A loop tryptophan, close to an aspartate and a histidine on the neighbouring helix, marks the site on this target, a mycothiol-dependent maleylpyruvate isomerase metal-binding domain-containing protein from Actinomycetes. The binder is a 124-residue nanobody. All structures and binding effects here come from a computer model, and none is measured.

Target sequence: MASSVPELYGRIAGRFGELIHDCPQDRWEDPSPCPGWTARDVAAHVVSNHRRAVAGLDGSDYSAPGRGEDLARAWGAASGEVGAALRDPGKARALLGEEFGSLPFEEFVRRMACADTLIHGWDLARATGQDEALDPEAVAVATGILLPEDEDIRMPRAFGAKVPSARGADAQTRLLNFLGREV

Starting nanobody: EVQLVESGGRLVRTGGSLRLSCAASGFDFDIGSMGWFRQAPGKEREVVAAIITKNGYTWHADFVKGRFTISRDNAKNTVYLQMNSLKPEDTAVYYCAAADHPIPLYTKAYYRYWGQGTQVTVSS

In silico complex, binder last:
């Protein structure tokens, strides 16, 4: 039974919100699995990506979170806007510009959530000592999106060299290894 | 308004060295990233090297590793590209680019601000 995009997004965004809410205050500046990024940088990137997606609906501009900006509040606002747009049929079906692959908003969000927000949720969890389990349906969706693009996603593109998976590795570990993460 | 001004491009001989500079104004070095891109005639613009300006973490494309080094001087709001062991295939217009938030350094689409470019020509 496959979730709809709003349902799948809701679970991924909800978990990311928990990671932000539950992050120990002294761990925000800790290094993350993304080279050169702290835990805060991971969250700021995900917020920025959400703001960019919403701005794409009407061609408006957007701002990244400022250095002093409350990330929990920024995340709540950005994810709330995406969620609301997914529930508005006109917005969900709206074609985004070329910089978004000319996709309907709903399809762009499906890819953003499963290929970016989900994976960066793991990065944030690892950086801050939180539970690293990912939604299994979202893992399957991300795998389906990313495996056909293998040659296109390697360095210098979006991901580092693959990490070999241990024999018997589960689906989550295989996805993360495919994306250059050591588990 | 963010403005990026490149300088230092010129004609050099194969094996020579050159340092490019990119002076940034209106840009917050504590939250951003900067990079050098190049575009040879008839080719797509490609990332050469990039740096997270707040902490100095660098990334270099494989085709320039060992030869080019990106660096920063935050007091001068400037990034540099030191180019050594130059080859004719390095001939291109070199562009400085910047993003005002954390980005994957090698992803051109996330760079929002661009300079006008500076020509580097490497002769045989």
């Amino acid at each position: 039974m496959a979730s709809s995009v709003p349902e799948l997004y809701g679970r991924i965004a909800g978990r990311f919100g928990e990671l932000i809410h539950d992050c120990p205050q002294d761990r925000w500046e800790d290094p993350s699995p993304c080279p050169g990024w702290t835990a805060r940088d991971v969250a700021a990137h995900v917020v920025s990506n959400h703001r960019r997606a919403v701005a794409g609906l009407d061609g408006s501009d957007y701002s990244a979170p400022g250095r002093g900006e409350d990330l929990a509040r920024a995340w709540g606002a950005a994810s709330g806007e995406v969620g609301a747009a997914l529930r508005d049929p006109g917005k969900a079906r709206a074609l985004l510009g070329e910089e978004f692959g000319s996709l309907p908003f709903e399809e762009f969000v499906r890819r953003m959530a499963c290929a970016d927000t989900l994976i960066h949720g793991w990065d944030l969890a690892r950086a801050t000592g939180q539970d690293e389990a990912l939604d299994p349906e979202a893992v399957a969706v991300a795998t389906g999106i990313l495996l056909p693009e293998d040659e296109d996603i390697r360095m210098p593109r979006a991901f580092g060299a693959k990490v070999p998976s241990a024999r018997g590795a589960d689906a989550q570990t295989r996805l993360l290894n495919f994306l250059g993460r050591e588990v | 308004e963010v403005q990026l001004v490149e300088s230092g491009g010129r004609l050099v001989r194969t094996g020579g060295s050159l340092r490019l500079s990119c002076a940034a104004s209106g840009f917050d070095f504590d939250i951003g990233s900067m990079g050098w891109f190049r575009q040879a005639p008839g080719k797509e613009r490609e990332v050469v090297a990039a740096i997270i300006t707040k902490n100095g973490y660098t990334w270099h494309a494989d085709f320039v590793k060992g030869r080019f080094t990106i660096s920063r001087d935050n007091a001068k709001n400037t990034v540099y590209l030191q180019m050594n062991s130059l080859k004719p295939e390095d001939t291109a217009v070199y562009y400085c680019a910047a993003a005002d938030h954390p980005i994957p350094l090698y992803t051109k689409a996330y760079y929002r601000y661009w300079g006008q470019g500076t020509q580097v020509t490497v002769s045989s």

Numbering runs sequentially along each chain, without an antibody scheme. At the start, the binder's CDR1 loop meets target R67, and CDR2 lies over target P35 and G36. CDR3 spans the tryptophan, W37, the helix carrying D41 and H45, and the target loops around A64 and P156. Each candidate is compared with its parent, the best design so far.

## Candidate 1: D30->Y

The D30->Y variant's predicted engagement with the target intensifies greatly. In CDR1, D30 lies against target R67 and forms a salt bridge with it. Tyrosine keeps the contact without the charge pairing, so a broad ring may suit this arginine better than a short acid does. Elsewhere, binder D100 gains a hydrogen bond to the target's A64 backbone and binder H101 meets target H45, while binder P102 leaves target A44. This candidate becomes the parent.

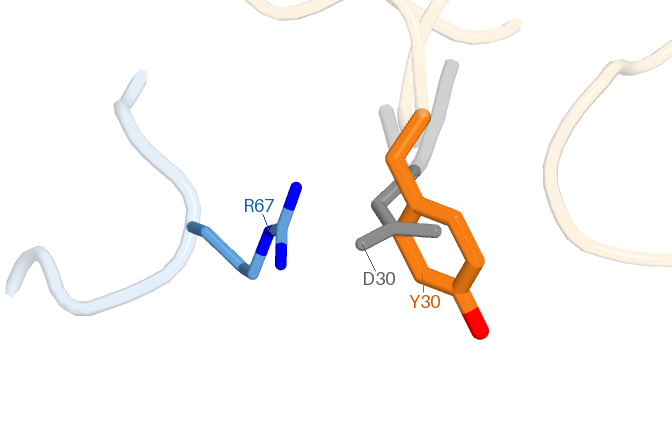
D30->Y beside target R67, with the old side chain in gray, the new one in orange and target residues in blue. In every panel, a dashed line is a polar contact in that particular model; only those that persist from model to model count as bonds in the text.

## Candidate 2: I31->T and Y57->Q

My read on I31->T with Y57->Q is a large loss in predicted affinity. In the parent, I31 of CDR1 rests on target R67, and Y57 of CDR2 covers target P35 and G36. The variant cannot be placed reliably on the target. Both edits trade nonpolar surface for smaller polar groups, which may weaken packing, but their effects cannot be separated. The parent stays.

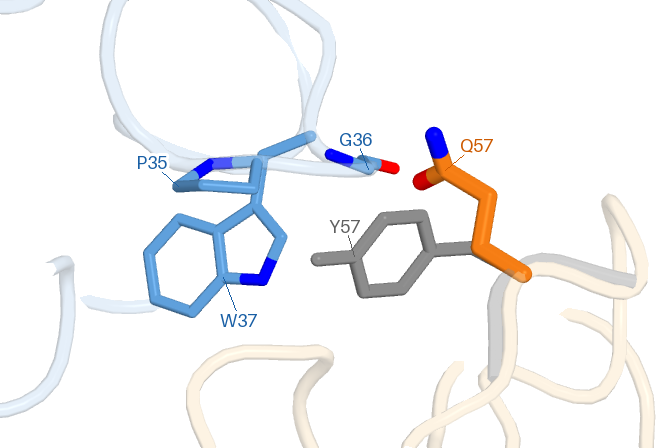
Y57->Q near target P35, G36 and W37, with the variant laid onto the parent's pose.

## Candidate 3: P102->H

With P102->H in place, the binder is predicted to hold the target more loosely. P102 in CDR3 sits against target W37 and D41. Histidine keeps both contacts and adds a backbone hydrogen bond to target H45, while binder Y106 picks up target M155. These contacts do not explain the decline, though the larger polar ring may fit less comfortably. The edit is dropped.

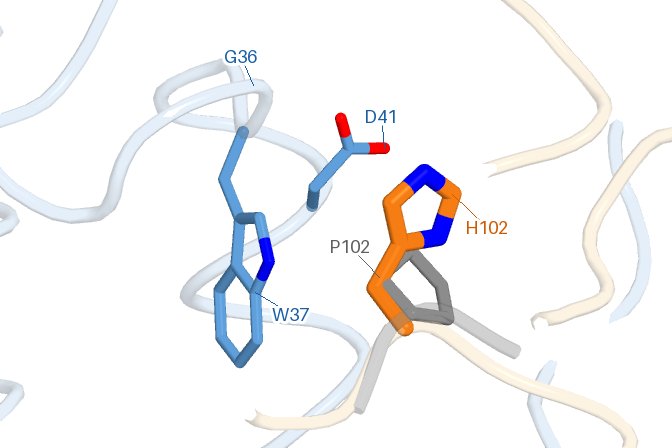
P102->H with target G36, W37 and D41.

## Candidate 4: T107->I

Introducing T107->I is expected to leave binding about the same. T107 in CDR3 only grazes target A158, and isoleucine just brushes target P156. Neither side chain is much engaged, which may be why exchanging a hydroxyl for more hydrocarbon matters little. The parent keeps threonine.

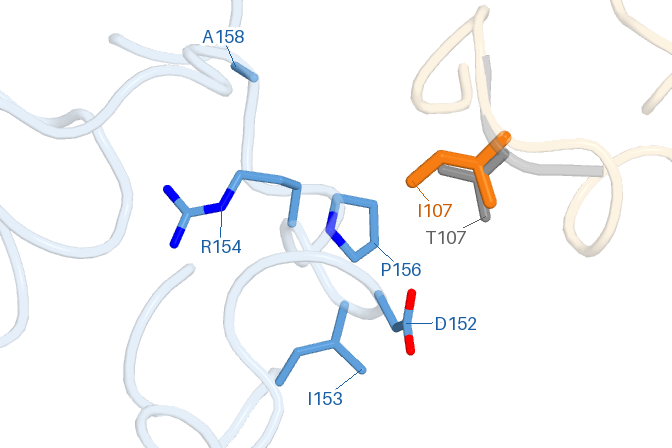
T107->I beside the target stretch that includes R154, P156 and A158.

## Candidate 5: D100->Y

If the binder undergoes D100->Y, its complex is predicted to form far less readily. D100 in CDR3 hydrogen-bonds to the backbone of target A64, whereas the tyrosine variant has no dependable docked arrangement. A short carboxylate suits a close approach to backbone, and a bulky ring probably cannot reproduce that geometry. Aspartate stays.

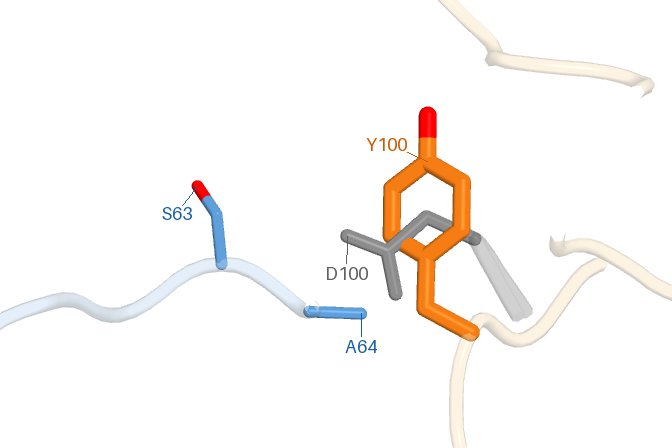
D100->Y near target S63 and A64, with the variant overlaid on the parent's pose.

## Candidate 6: Y30->M and Y110->W

Y30->M and Y110->W, when placed in the parent, shift modelled binding sharply for the worse. Methionine in CDR1 still lies along target R67. In CDR3, tryptophan keeps the contact that Y110 makes with target H45 and also reaches target N49. However, binder D100 loses its bond to target A64, and binder H101 comes away from target H45. That suggests a disturbed CDR3, though either edit could be responsible. Neither is kept.

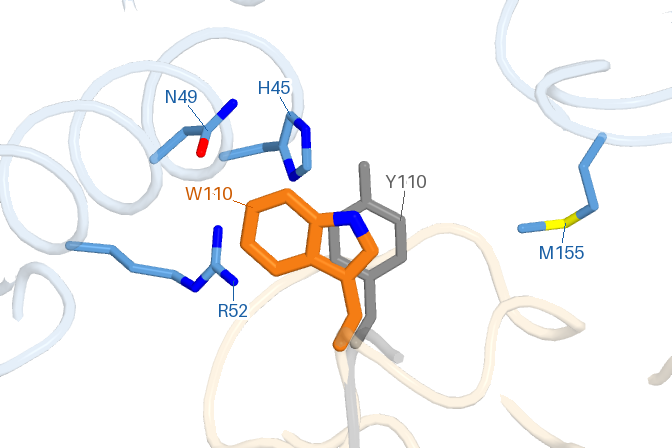
Y110->W among target H45, N49, R52 and M155.

## Candidate 7: I52->T

The I52->T variant's computed engagement with the target fades markedly. I52 in CDR2 presses against target G36, which the shorter threonine hardly reaches. Glycine offers no side chain, so the binder probably has to supply the bulk that fills this space. Binder K54 gains a salt bridge with target E29 and binder W59 meets target R157, apparently without compensating. The parent is unchanged.

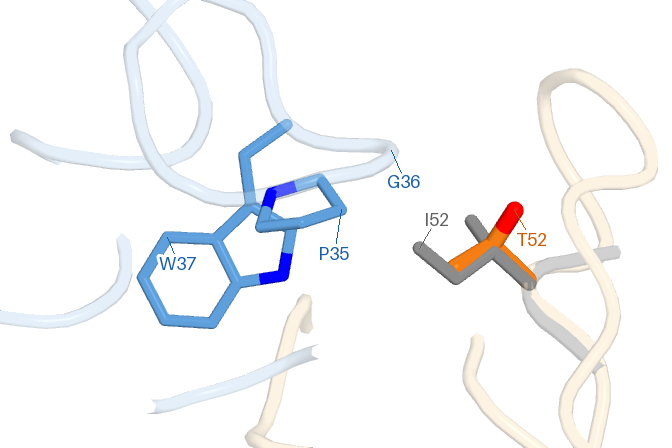
I52->T next to target P35, G36 and W37.

## Candidate 8: Y106->L

I read Y106->L as a steep drop in predicted affinity. In the parent, this CDR3 tyrosine leans on target A158 and hydrogen-bonds to the backbone of target A158 and F159. The leucine variant finds no trustworthy placement. Leucine lacks both the aromatic ring and the hydroxyl, and this candidate cannot say which matters more. Tyrosine is retained.

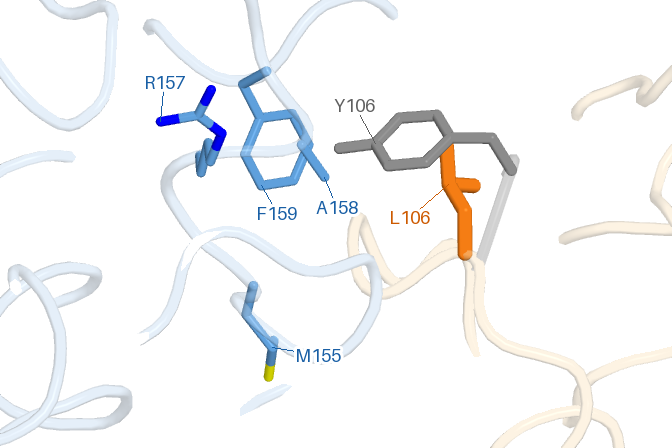
Y106->L near target M155, R157, A158 and F159, with the variant laid onto the parent's pose.

## Candidate 9: N55->D

Once N55->D is made, the binder is expected to grip the target much more loosely. N55 in CDR2 hydrogen-bonds to the backbone of target G36, and with aspartate the modelled placement becomes uncertain. The side chains are similar in shape, but aspartate is charged and lacks the amide's hydrogen-bond donor, so it may be a poor partner for a backbone carbonyl. The edit is set aside.

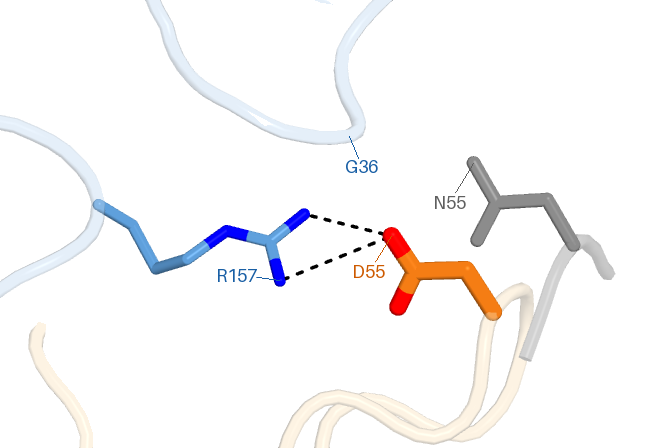
N55->D with target G36 and R157.

## Candidate 10: P102->V

Introducing P102->V raises predicted binding. Valine occupies the same CDR3 spot as proline, against target W37 and D41. The new contacts appear next door, where binder D100 settles against target A64 and binder H101 hydrogen-bonds to target H45. A compact nonpolar residue free of proline's ring may let the loop seat better. Histidine also removes that constraint yet fares worse, so size and polarity probably count too. This candidate becomes the parent.

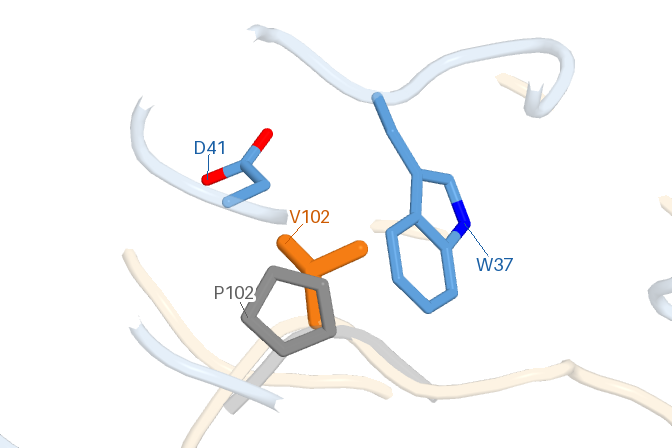
P102->V against target W37 and D41.

## Candidate 11: T107->I and Y110->E

If the binder takes on both T107->I and Y110->E, its complex is expected to form more readily. Within CDR3, T107 has no consistent partner in the parent, while isoleucine rests on target P156, a natural nonpolar pairing. Y110 lies against target H45, which glutamate only skims. T107->I alone is neutral in candidate 4, but that parent has proline at 102, so neither edit can take sole credit here. Both are carried forward in the new parent.

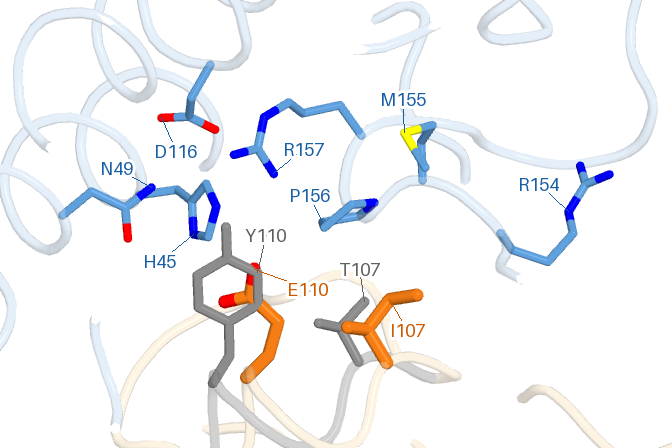
Y110->E and T107->I, with target residues including H45, N49, M155 and P156.

## Candidate 12: D100->Y

D100->Y, placed in the current parent, gives a large unfavorable shift in computed binding. Aspartate both touches target A64 and bonds to its backbone, whereas tyrosine only touches it. The binder also moves on the target: its I31 leaves target G66 and R67, and its H101 loses the hydrogen bond to target H45. Together with candidate 5, this suggests that D100 helps position more than its own stretch of CDR3. The parent stands.

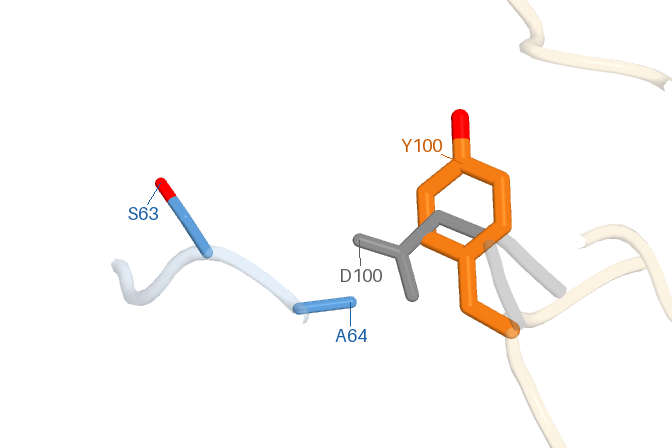
D100->Y beside target S63 and A64.

## Candidate 13: H101->E

The H101->E variant's predicted engagement with the target fades. H101 in CDR3 nestles against target H45, S48 and A64 and hydrogen-bonds to H45. Glutamate bonds to both H45 and S48 but retains close packing only with A64. Binder D100 also loses its hold on target A64, and binder I31 leaves target G66. The ring's shape seems to be worth more than an added polar bond. Histidine stays.

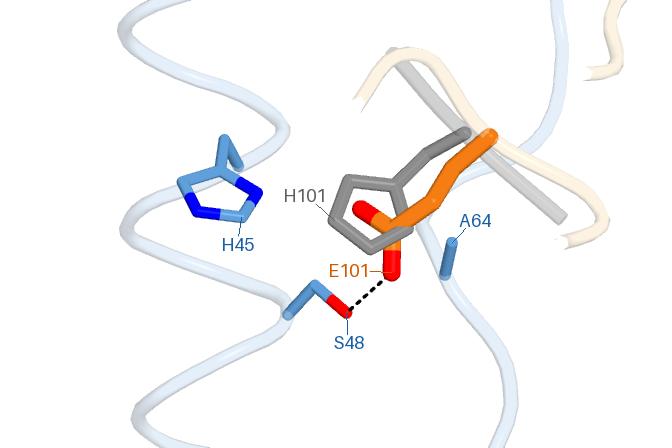
H101->E with target H45, S48 and A64.

## Candidate 14: N55->D

My read on N55->D in this parent is a loss in modelled affinity. This time the variant can be placed, and it shows the CDR2 hydrogen bond to the target's G36 backbone giving way to a glancing contact. That supports the idea that this position needs a neutral donor. The edit is not kept.

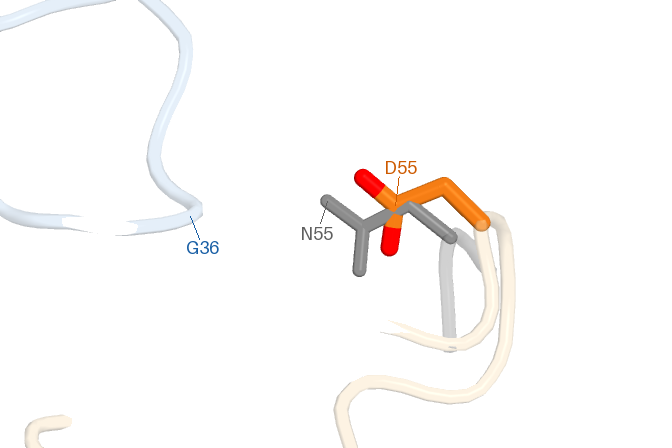
N55->D next to target G36.

## Candidate 15: P104->G

With P104->G, the binder is predicted to bind far more loosely. P104 in CDR3 tucks against target W37 and F159, linking separate loops of the site, and the glycine variant yields no convincing complex. Proline sits well on aromatic rings and stiffens the backbone. Glycine removes both properties, and either loss could account for the result. The parent keeps proline.

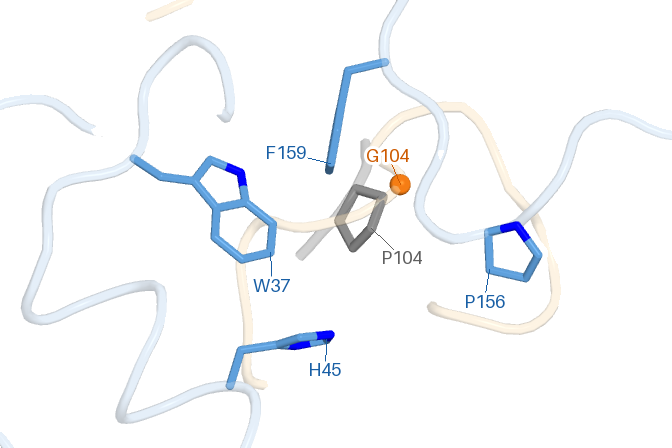
P104->G near target W37, H45, P156 and F159, with the variant overlaid on the parent's pose.

## Candidate 16: Y106->W

Introducing Y106->W leaves predicted binding essentially intact. The CDR3 tyrosine's hydrogen bond to the backbone of target A158 is exchanged for tryptophan's contact with target F159. Given leucine's poor showing in an earlier parent, a large aromatic group may matter more here than that particular bond. With no clear gain, tyrosine stays.

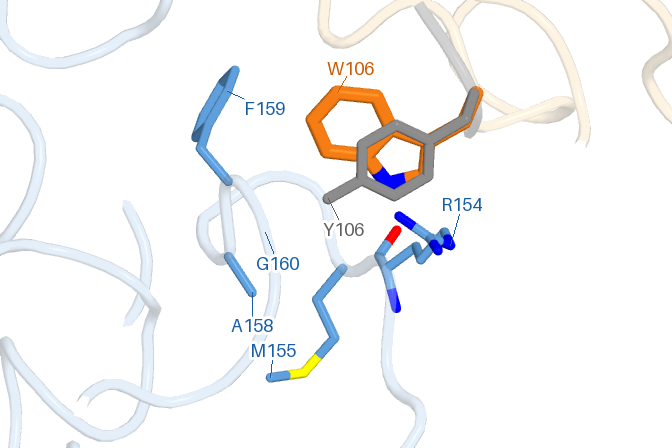
Y106->W beside target R154, M155, A158, F159 and G160.

## Candidate 17: I103->M

If the binder undergoes I103->M, its complex is predicted to form much less readily. Both side chains make only faint contact with target W37 and H45, so direct packing does not explain the size of the effect. Binder H101 does lose its hydrogen bond to target H45, which suggests that the branched isoleucine supports the shape of CDR3. The edit is dropped.

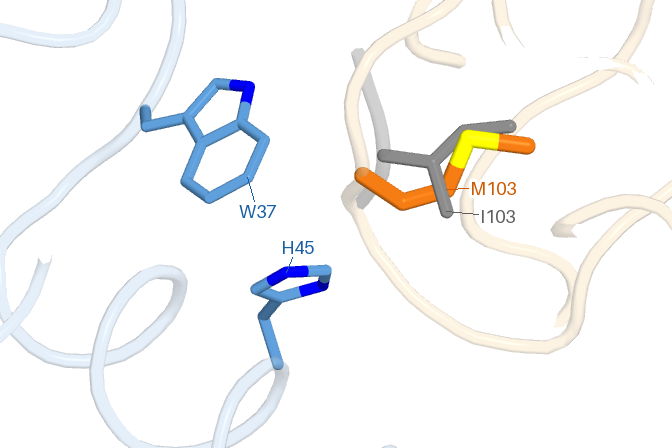
I103->M near target W37 and H45.

## The best design

Candidate 11 is the best of the series, with far better predicted binding than the start. It carries D30->Y, P102->V, T107->I and Y110->E, and its interface is modelled with confidence.

Final sequence: EVQLVESGGRLVRTGGSLRLSCAASGFDFYIGSMGWFRQAPGKEREVVAAIITKNGYTWHADFVKGRFTISRDNAKNTVYLQMNSLKPEDTAVYYCAAADHVIPLYIKAEYRYWGQGTQVTVSS

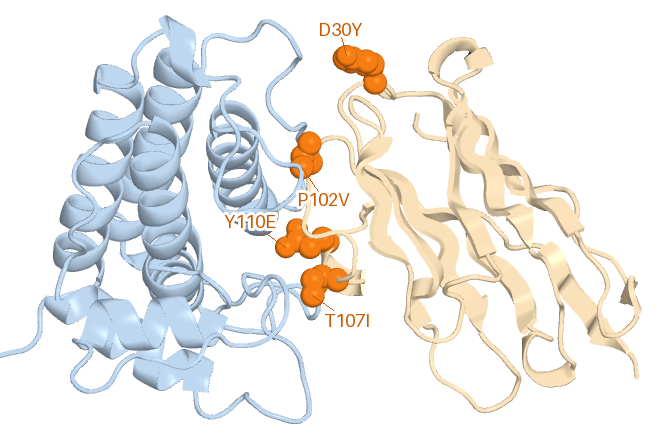
The whole final complex, with the target in pale blue, the binder in pale orange and the side chains that differ from the start as orange spheres.

## What this target wants

The predictions favor a closely fitted CDR3 across target W37, D41, H45 and A64. On the binder, that means a short hydrogen-bonding aspartate at 100, a histidine ring at 101, a compact nonpolar valine at 102, a branched isoleucine at 103 and a proline at 104. Facing the target loop from P156 to F159, binder position 106 does well with either tyrosine or tryptophan. Binder I107 and E110 are favored as a pair, with their separate shares unresolved.

Around that core, the predictions prefer tyrosine to aspartate at binder position 30, against target R67. At target G36 they favor the nonpolar bulk of binder I52 and the neutral amide of binder N55. Binder I31 and Y57 supply further packing and fare badly when replaced together by smaller polar residues. Salt bridges from binder D28, K54 and R112 to target R67, D41 and D61, respectively, are present in the final model, but no candidate tests them.

The binder changes to avoid, by these predictions, are a bulky ring at 100, histidine at 102, an acid at 55 or 101, methionine at 103, and smaller side chains at 52, 104 or 106. An added hydrogen bond or salt bridge is no guarantee of better computed binding, so each edit is best judged along with its effect on neighbouring contacts, especially those of binder D100 and H101.